# Interface mutations in a nanobody against a Bacillota acyltransferase

The target is an acyltransferase from Bacillota: MVFSRIRKYLALKRITNQGTNIIIKPPFHIDYDENIKIGNHVYINRGSRLNGHGGIKIGSNVVFGPEVFVWSADHHYDSDTYIPYDEKVIKKIIEIEDNVWIGAHAKILPGIKIEEGAIVAMGSVITKNVPKGAIVGGNPARILKYRDLEKYERLKNEGKYYLKHKYLGNLK

The starting nanobody, numbered sequentially along its chain, is: EVKLVESGGGLVQPGGSLRLSCAASGSISRLSFMGWYRQTPGKQRDLVADISKYGVAFYGDSVKGRFTISRDNTKNTVYLQMNSLKPEDTAVYYCYGETKSREKYWGQGTQVTVSS

The two are predicted to dock like this:
Amino acid sequence: MVFSRIRKYLALKRITNQGTNIIIKPPFHIDYDENIKIGNHVYINRGSRLNGHGGIKIGSNVVFGPEVFVWSADHHYDSDTYIPYDEKVIKKIIEIEDNVWIGAHAKILPGIKIEEGAIVAMGSVITKNVPKGAIVGGNPARILKYRDLEKYERLKNEGKYYLKHKYLGNLK
Amino acid sequence: EVKLVESGGGLVQPGGSLRLSCAASGSISRLSFMGWYRQTPGKQRDLVADISKYGVAFYGDSVKGRFTISRDNTKNTVYLQMNSLKPEDTAVYYCYGETKSREKYWGQGTQVTVSS
Repeated sequence: MVFSRIRKYLALKRITNQGTNIIIKPPFHIDYDENIKIGNHVYINRGSRLNGHGGIKIGSNVVFGPEVFVWSADHHYDSDTYIPYDEKVIKKIIEIEDNVWIGAHAKILPGIKIEEGAIVAMGSVITKNVPKGAIVGGNPARILKYRDLEKYERLKNEGKYYLKHKYLGNLK
Repeated sequence: EVKLVESGGGLVQPGGSLRLSCAASGSISRLSFMGWYRQTPGKQRDLVADISKYGVAFYGDSVKGRFTISRDNTKNTVYLQMNSLKPEDTAVYYCYGETKSREKYWGQGTQVTVSS
């Protein structure tokens, strides 16, 4: 109990010290935090599970809803020696770019890239890369529509980032 | 308590390749990451690539697909293979190491020049 609480605190600090305004709400489970890179202004809501065994890169101005699952490694199910898998770990980095919003209960599988400005709808299981500005949903997830990319680029060029705006307001 | 020594810089033509090496000594087991940053005059140091002690590599956007970082634990050395070099890659390249507690260590730097 005390032992695991200290380990959780250290893992949290190693992540939150990487940038400005990084908030990870308890409860959370973070494995291999040394393999997790994160930018500025990131809000990760309660119940998140981050397995960094294969690497996780999170950009800036990123929001996770509650209970998001990010899993960067898999078992070697195609084993020549054992069923259902062997001791080999299949590592596949996950990349979540700037300005991404990941809805509650979404699951991000090993090796996925979610490009800037994308939105992952609540409850989605992401099995393929998500293109810039796409709004995806379902299990397996598919593209539902796109942001207005012209408007997205304008707001980005003007520096209109919500988490940064909120953070600067709170300093007053 | 950690010392980092770079080698392998130099002058190369566009499209060419170079391999940088960084040997670490001292309390190297404390390093969570080793890697490379680069700096052009008038700009801040930018991440080129780093690699965790678990072999997980991260790349800057401008070098992804062209550069490869690797780690030889028996020699306590990290390598940066730089392929398809462009004039824009011209910079001083610094070996970099970071501990779990975010203590940072820097090498002296090695010049890479990509020019005709």

All structures and effects on binding are computed estimates that have not been tested by experiment.

## 1. F33->Y + F58->H

With F33->Y + F58->H, predicted binding deteriorates sharply versus the starting nanobody, which remains the template for further mutation. Binder F33, in CDR1, rests against target E34 and K37, while F58, in CDR2, covers target N35, K37, K57 and I93. Both replacements keep a ring but add polarity, which may suit this packing poorly. The variant cannot be placed reliably, so its own contacts are unknown.

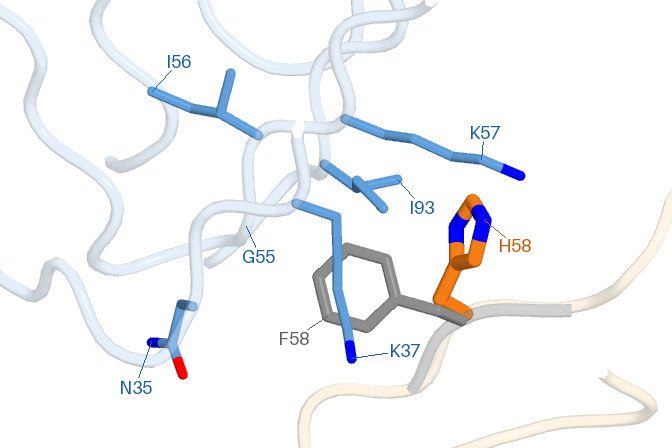
F58->H overlaid on the template's pose, with the old side chain gray, the new one orange and target residues, including N35, K37, K57 and I93, blue. Each close-up shows one of several predicted models, with close polar atoms joined by dashes; only those that persist from model to model count as bonds in the text.

## 2. D50->W + R102->Y

Against the template, D50->W + R102->Y is predicted to bind more weakly and is dropped. Binder D50 forms a salt bridge with target K37, which a bulky, neutral tryptophan cannot preserve. In CDR3, R102 hydrogen-bonds to the backbone of target N17 and touches Q18. Whether tyrosine substitutes for it is unclear without a dependable pose.

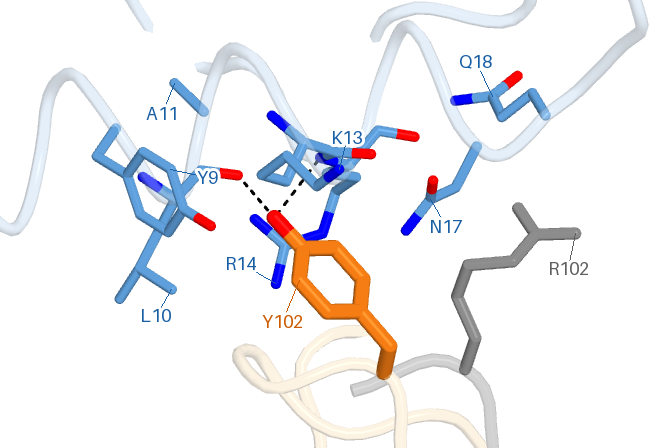
R102->Y near target R14, N17 and Q18.

## 3. D50->V + S52->T + V56->Q

Introducing D50->V + S52->T + V56->Q decreases predicted affinity, and the template stands. The charge partner of target K37 is again removed. Binder S52 hydrogen-bonds to target N35, and binder V56 fits against target N35 and G54. Larger side chains could crowd these contacts, although the new geometry is uncertain.

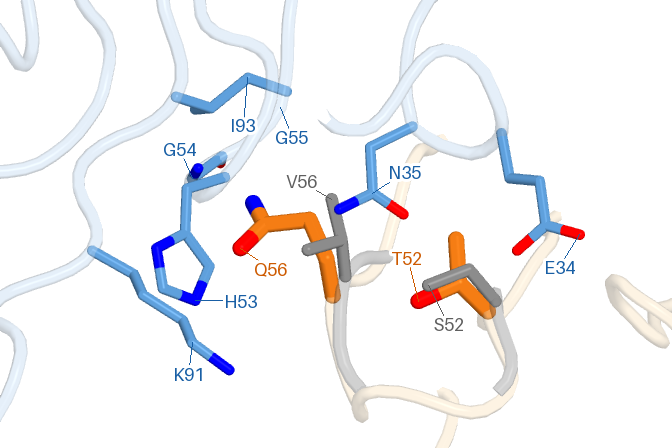
V56->Q + S52->T overlaid on the template's pose, near target N35 and G54.

## 4. S52->D + Y59->V

The computed verdict on S52->D + Y59->V is much worse binding, and neither mutation is kept. Binder Y59 only grazes target K57, whereas S52 supplies a hydrogen bond to target N35. Aspartate might disturb that bond and repel nearby target E34, but no reliable pose confirms this.

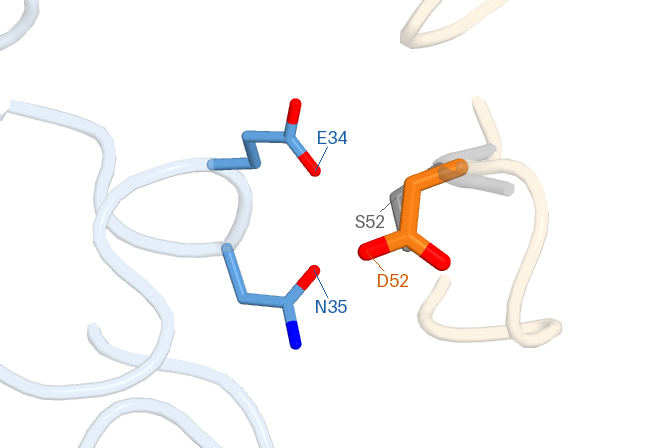
S52->D overlaid on the template's pose, beside target E34 and N35.

## 5. K53->T + R102->P

In the K53->T + R102->P variant, predicted recognition of the target is about the same, so the template is retained. Binder K53 gives up its salt bridge with target E34, and R102 its contacts with target N17 and Q18. Neither replacement engages the target steadily, and binder F33 also loses its packing. In possible compensation, binder K100 gains a salt bridge with target D33, and binder K64 no longer lies near the like charge of target K113.

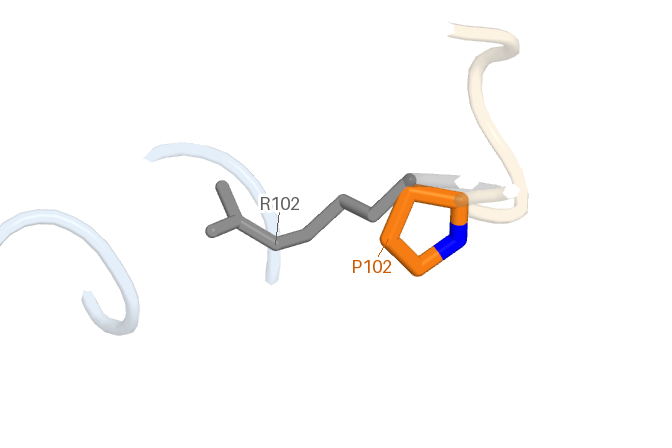
R102->P, with the template overlaid on the new pose and no target residue close enough to draw.

## 6. V56->M + F58->H

With V56->M + F58->H, modelled binding falls far below that of the template, which is kept. Binder V56 and F58 form a nonpolar patch around target N35. A longer methionine and a more polar histidine plausibly spoil its fit, though the variant's placement is unresolved.

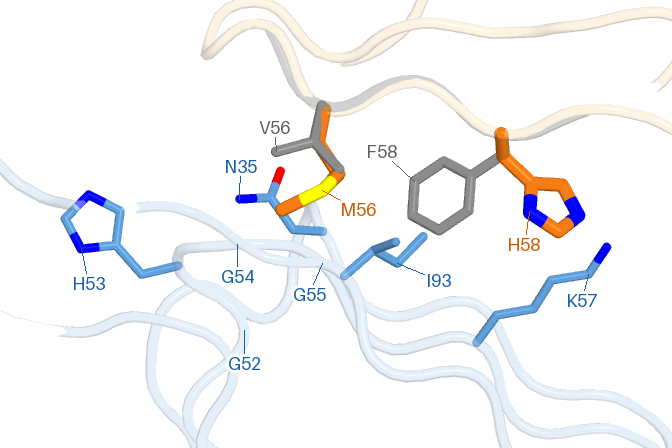
V56->M + F58->H overlaid on the template's pose, near target N35, G54, K57 and I93.

## 7. F33->L + F58->P

Relative to the template, F33->L + F58->P is predicted to be far weaker and is discarded. Both rings that meet target K37 disappear, and proline may also distort the binder's backbone. No trustworthy pose emerges, but the result suggests that nonpolar character alone is insufficient for this pair.

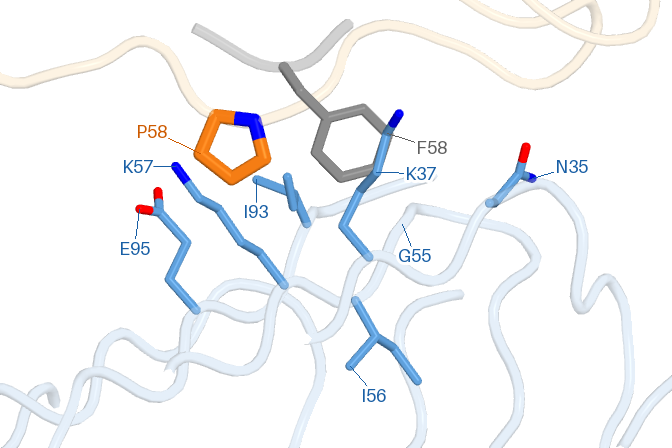
F58->P overlaid on the template's pose, facing target N35, K37, K57 and I93.

## 8. K53->Q + Y54->R + Y59->N

Introducing K53->Q + Y54->R + Y59->N lowers expected affinity, leaving the template unchanged. Binder Y54 lies against target Y32 and E34 and makes a backbone hydrogen bond to target K91. Design 5 tolerates loss of the binder's K53 salt bridge, so a charged arginine at this packing position is a plausible cause. The mutations are not separated, however, and their contacts are undetermined.

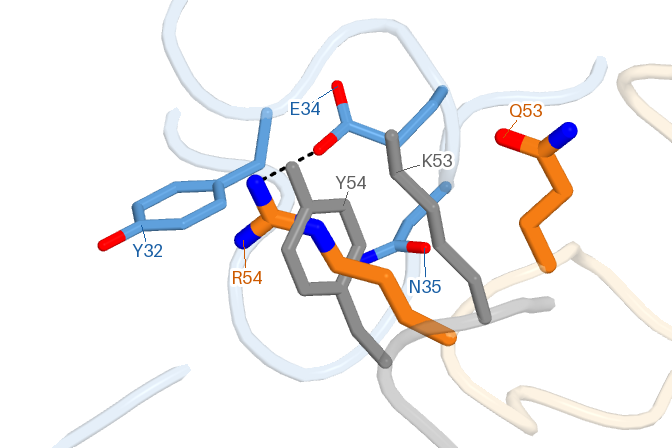
Y54->R + K53->Q near target Y32, E34 and N35.

## 9. K100->R + R102->N

The computed verdict on K100->R + R102->N is improved binding, and this design becomes the template. Binder K100 pairs with target E34 but also lies against the positively charged target R14. R100 instead forms a salt bridge with target D33, while the shorter, neutral N102 hydrogen-bonds to target N17. Less positive charge near the target's R14 helix may help, although removing R102 brings no gain in the combinations of designs 2 and 5.

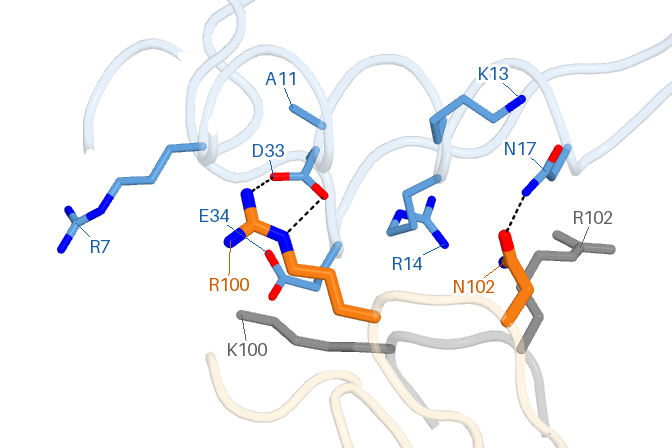
K100->R + R102->N near target R14, N17, D33 and E34.

## 10. Y54->L + E98->R

In the Y54->L + E98->R variant, predicted recognition is better, and both mutations join the template. L54 preserves the packing against target Y32, E34 and N35 and the backbone hydrogen bond to K91, so a ring seems unnecessary here. R98 reaches target Q18 with a hydrogen bond, where E98 has no stable contact.

Elsewhere, binder F33, V56 and F58 gain packing against target K37, I93 and G55, respectively, while binder S32 and K53 release target E34. The gain may reflect this wider rearrangement.

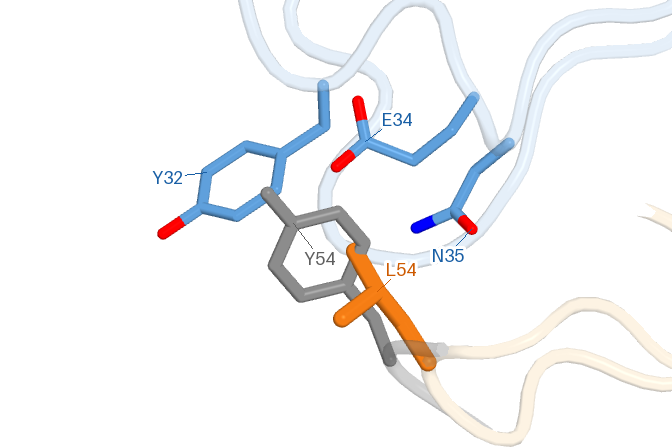
Y54->L beside target Y32, E34 and N35.

## 11. I28->T + S32->G + R100->K

With I28->T + S32->G + R100->K, predicted binding improves over the template, and all three mutations are carried forward. Neither CDR1 position touches the target consistently, before or after. In the preceding template, R100 bridges to target D33 and E34 but sits near the like charge of target R14. K100 keeps only the packing against R14. Because two salt bridges vanish along with the repulsion, the contacts do not readily explain the gain.

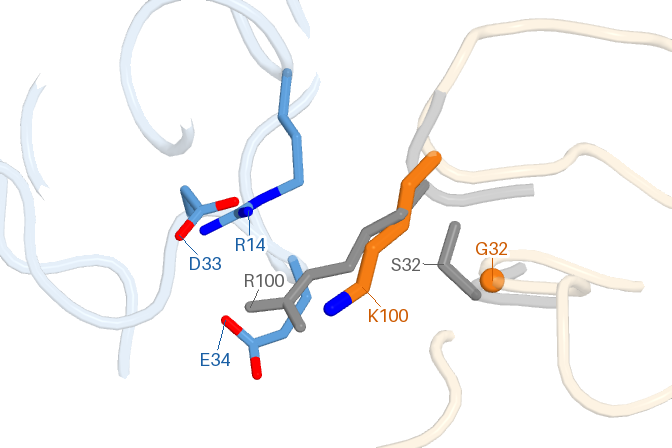
R100->K + S32->G near target R14, D33 and E34.

## 12. L54->H + V56->H + F58->E

Compared with the template, L54->H + V56->H + F58->E is expected to bind far more weakly and is set aside. Three nonpolar CDR2 residues become polar or charged, including F58, which now spans target K37, G55, I56, K57 and I93. Burying glutamate there would probably be costly despite the nearby lysines, though the variant has no well-defined pose.

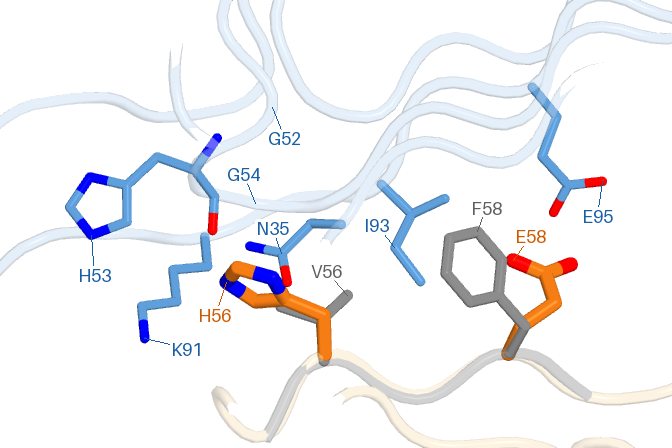
F58->E + V56->H overlaid on the template's pose, near target N35, G54, I93 and E95.

## 13. L54->I + F58->M

Introducing L54->I + F58->M greatly reduces predicted affinity, so the template stays. Both replacements are hydrophobic, yet no convincing complex results. Shape may therefore matter: isoleucine branches closer to the backbone than the leucine facing target Y32, and methionine lacks the flat ring that lies against target K57 and I93.

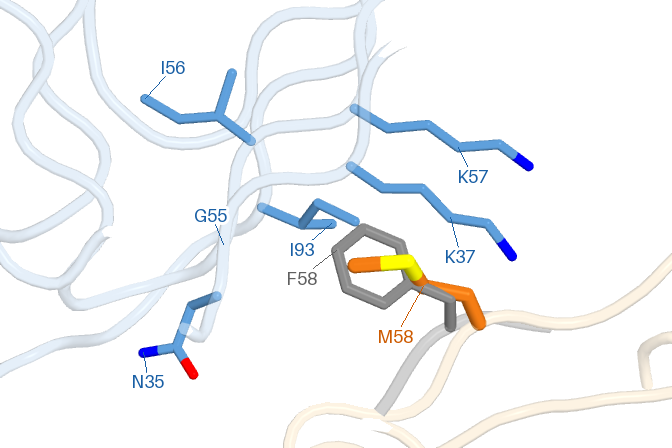
F58->M among target N35, K37, G55, I56, K57 and I93.

## 14. F33->E + V56->D

The modelled verdict on F33->E + V56->D is much worse binding, and the pair is dropped. In the template, F33 contacts target N35 and K37, and V56 contacts target N35 and G54. Carboxylates would have to shed water to occupy these sites, which may explain why the variant finds no reliable placement.

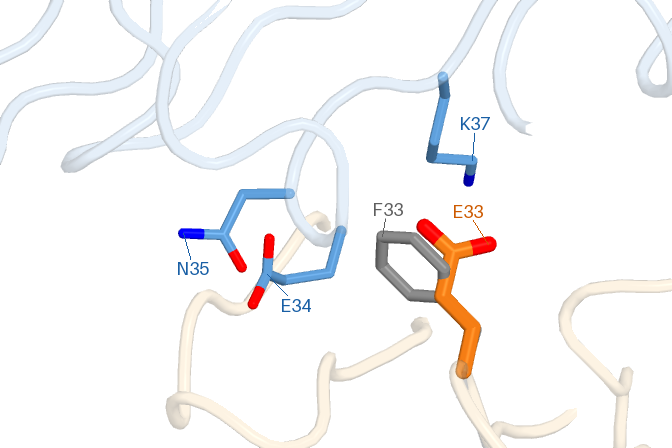
F33->E overlaid on the template's pose, beside target E34, N35 and K37.

## 15. F33->V + V56->N

In the F33->V + V56->N variant, predicted recognition is far poorer, and the template is retained. These replacements are neutral, so this pair of positions appears sensitive to more than charge. Valine offers less surface to target K37, and asparagine brings polarity toward target G54, although their actual contacts are unresolved.

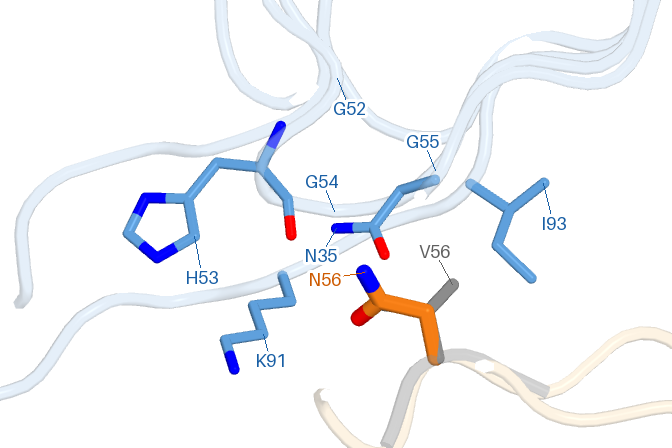
V56->N overlaid on the template's pose, near target N35, G54 and I93.

## 16. F33->V + S52->A + N102->V

With F33->V + S52->A + N102->V, computed binding deteriorates steeply, and none of the three is kept. The binder loses both a ring and a hydroxyl that engage target N35, as well as the amide resting against target N17 and Q18. The pose is uncertain, and any of these losses could contribute.

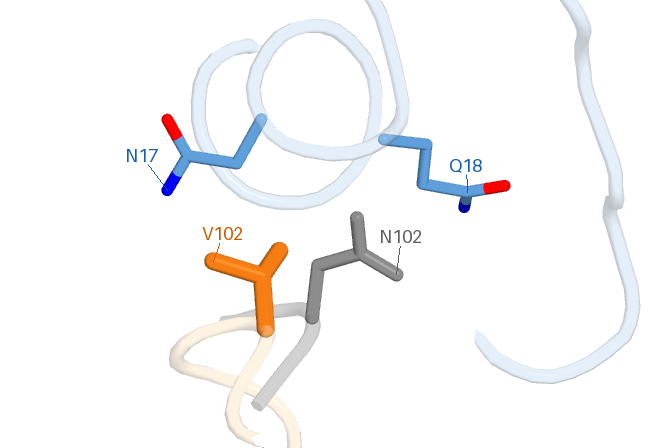
N102->V overlaid on the template's pose, beside target N17 and Q18.

## 17. R98->E + S101->R

Against the template, R98->E + S101->R is predicted to be much weaker and is not adopted. By now, R98 only brushes target Q18 and K37, and E98 makes no lasting contact. Binder position 101 skims target N17 as either serine or arginine. Binder D61 newly approaches target E97, a possible repulsion, but these small changes hardly explain so large a loss.

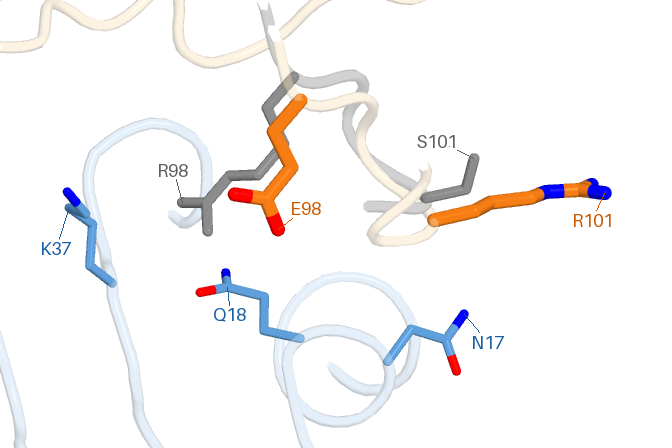
R98->E + S101->R near target N17, Q18 and K37.

## What the predictions favor

The best design overall is design 11, which carries I28->T + S32->G + Y54->L + E98->R + R102->N: EVKLVESGGGLVQPGGSLRLSCAASGSTSRLGFMGWYRQTPGKQRDLVADISKLGVAFYGDSVKGRFTISRDNTKNTVYLQMNSLKPEDTAVYYCYGRTKSNEKYWGQGTQVTVSS

It is predicted to bind far better than the starting nanobody, with moderate confidence in the modelled interface.

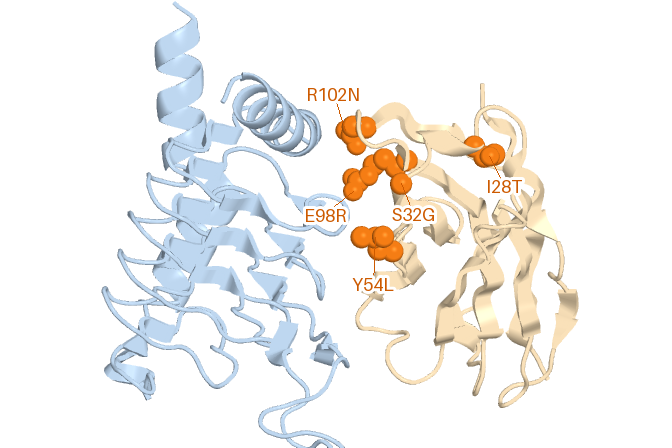
The final complex, with the target pale blue, the binder pale orange and side chains that differ from the start as orange spheres.

The predictions favor a closely fitted binder core around target N35 and K37, although no mutation is tested alone. Phenylalanines at binder positions 33 and 58 and a compact valine at 56 supply the packing, which L54 extends to target Y32 and E34. Binder D50 provides a negative charge for target K37, and S52 a small hydrogen-bonding partner for target N35.

At the edges, framework K64 pairs with target E95, binder K100 lies against target R14, and a neutral N102 meets target N17 and Q18. Arginine at binder position 98 accompanies better predicted binding despite little direct contact.

The predictions disfavor combinations that replace either phenylalanine, make position 56 larger or polar, or alter D50 or S52. Salt bridges to target D33 and E34 appear dispensable, whereas every design that removes the bridge to target K37 is predicted to bind more weakly.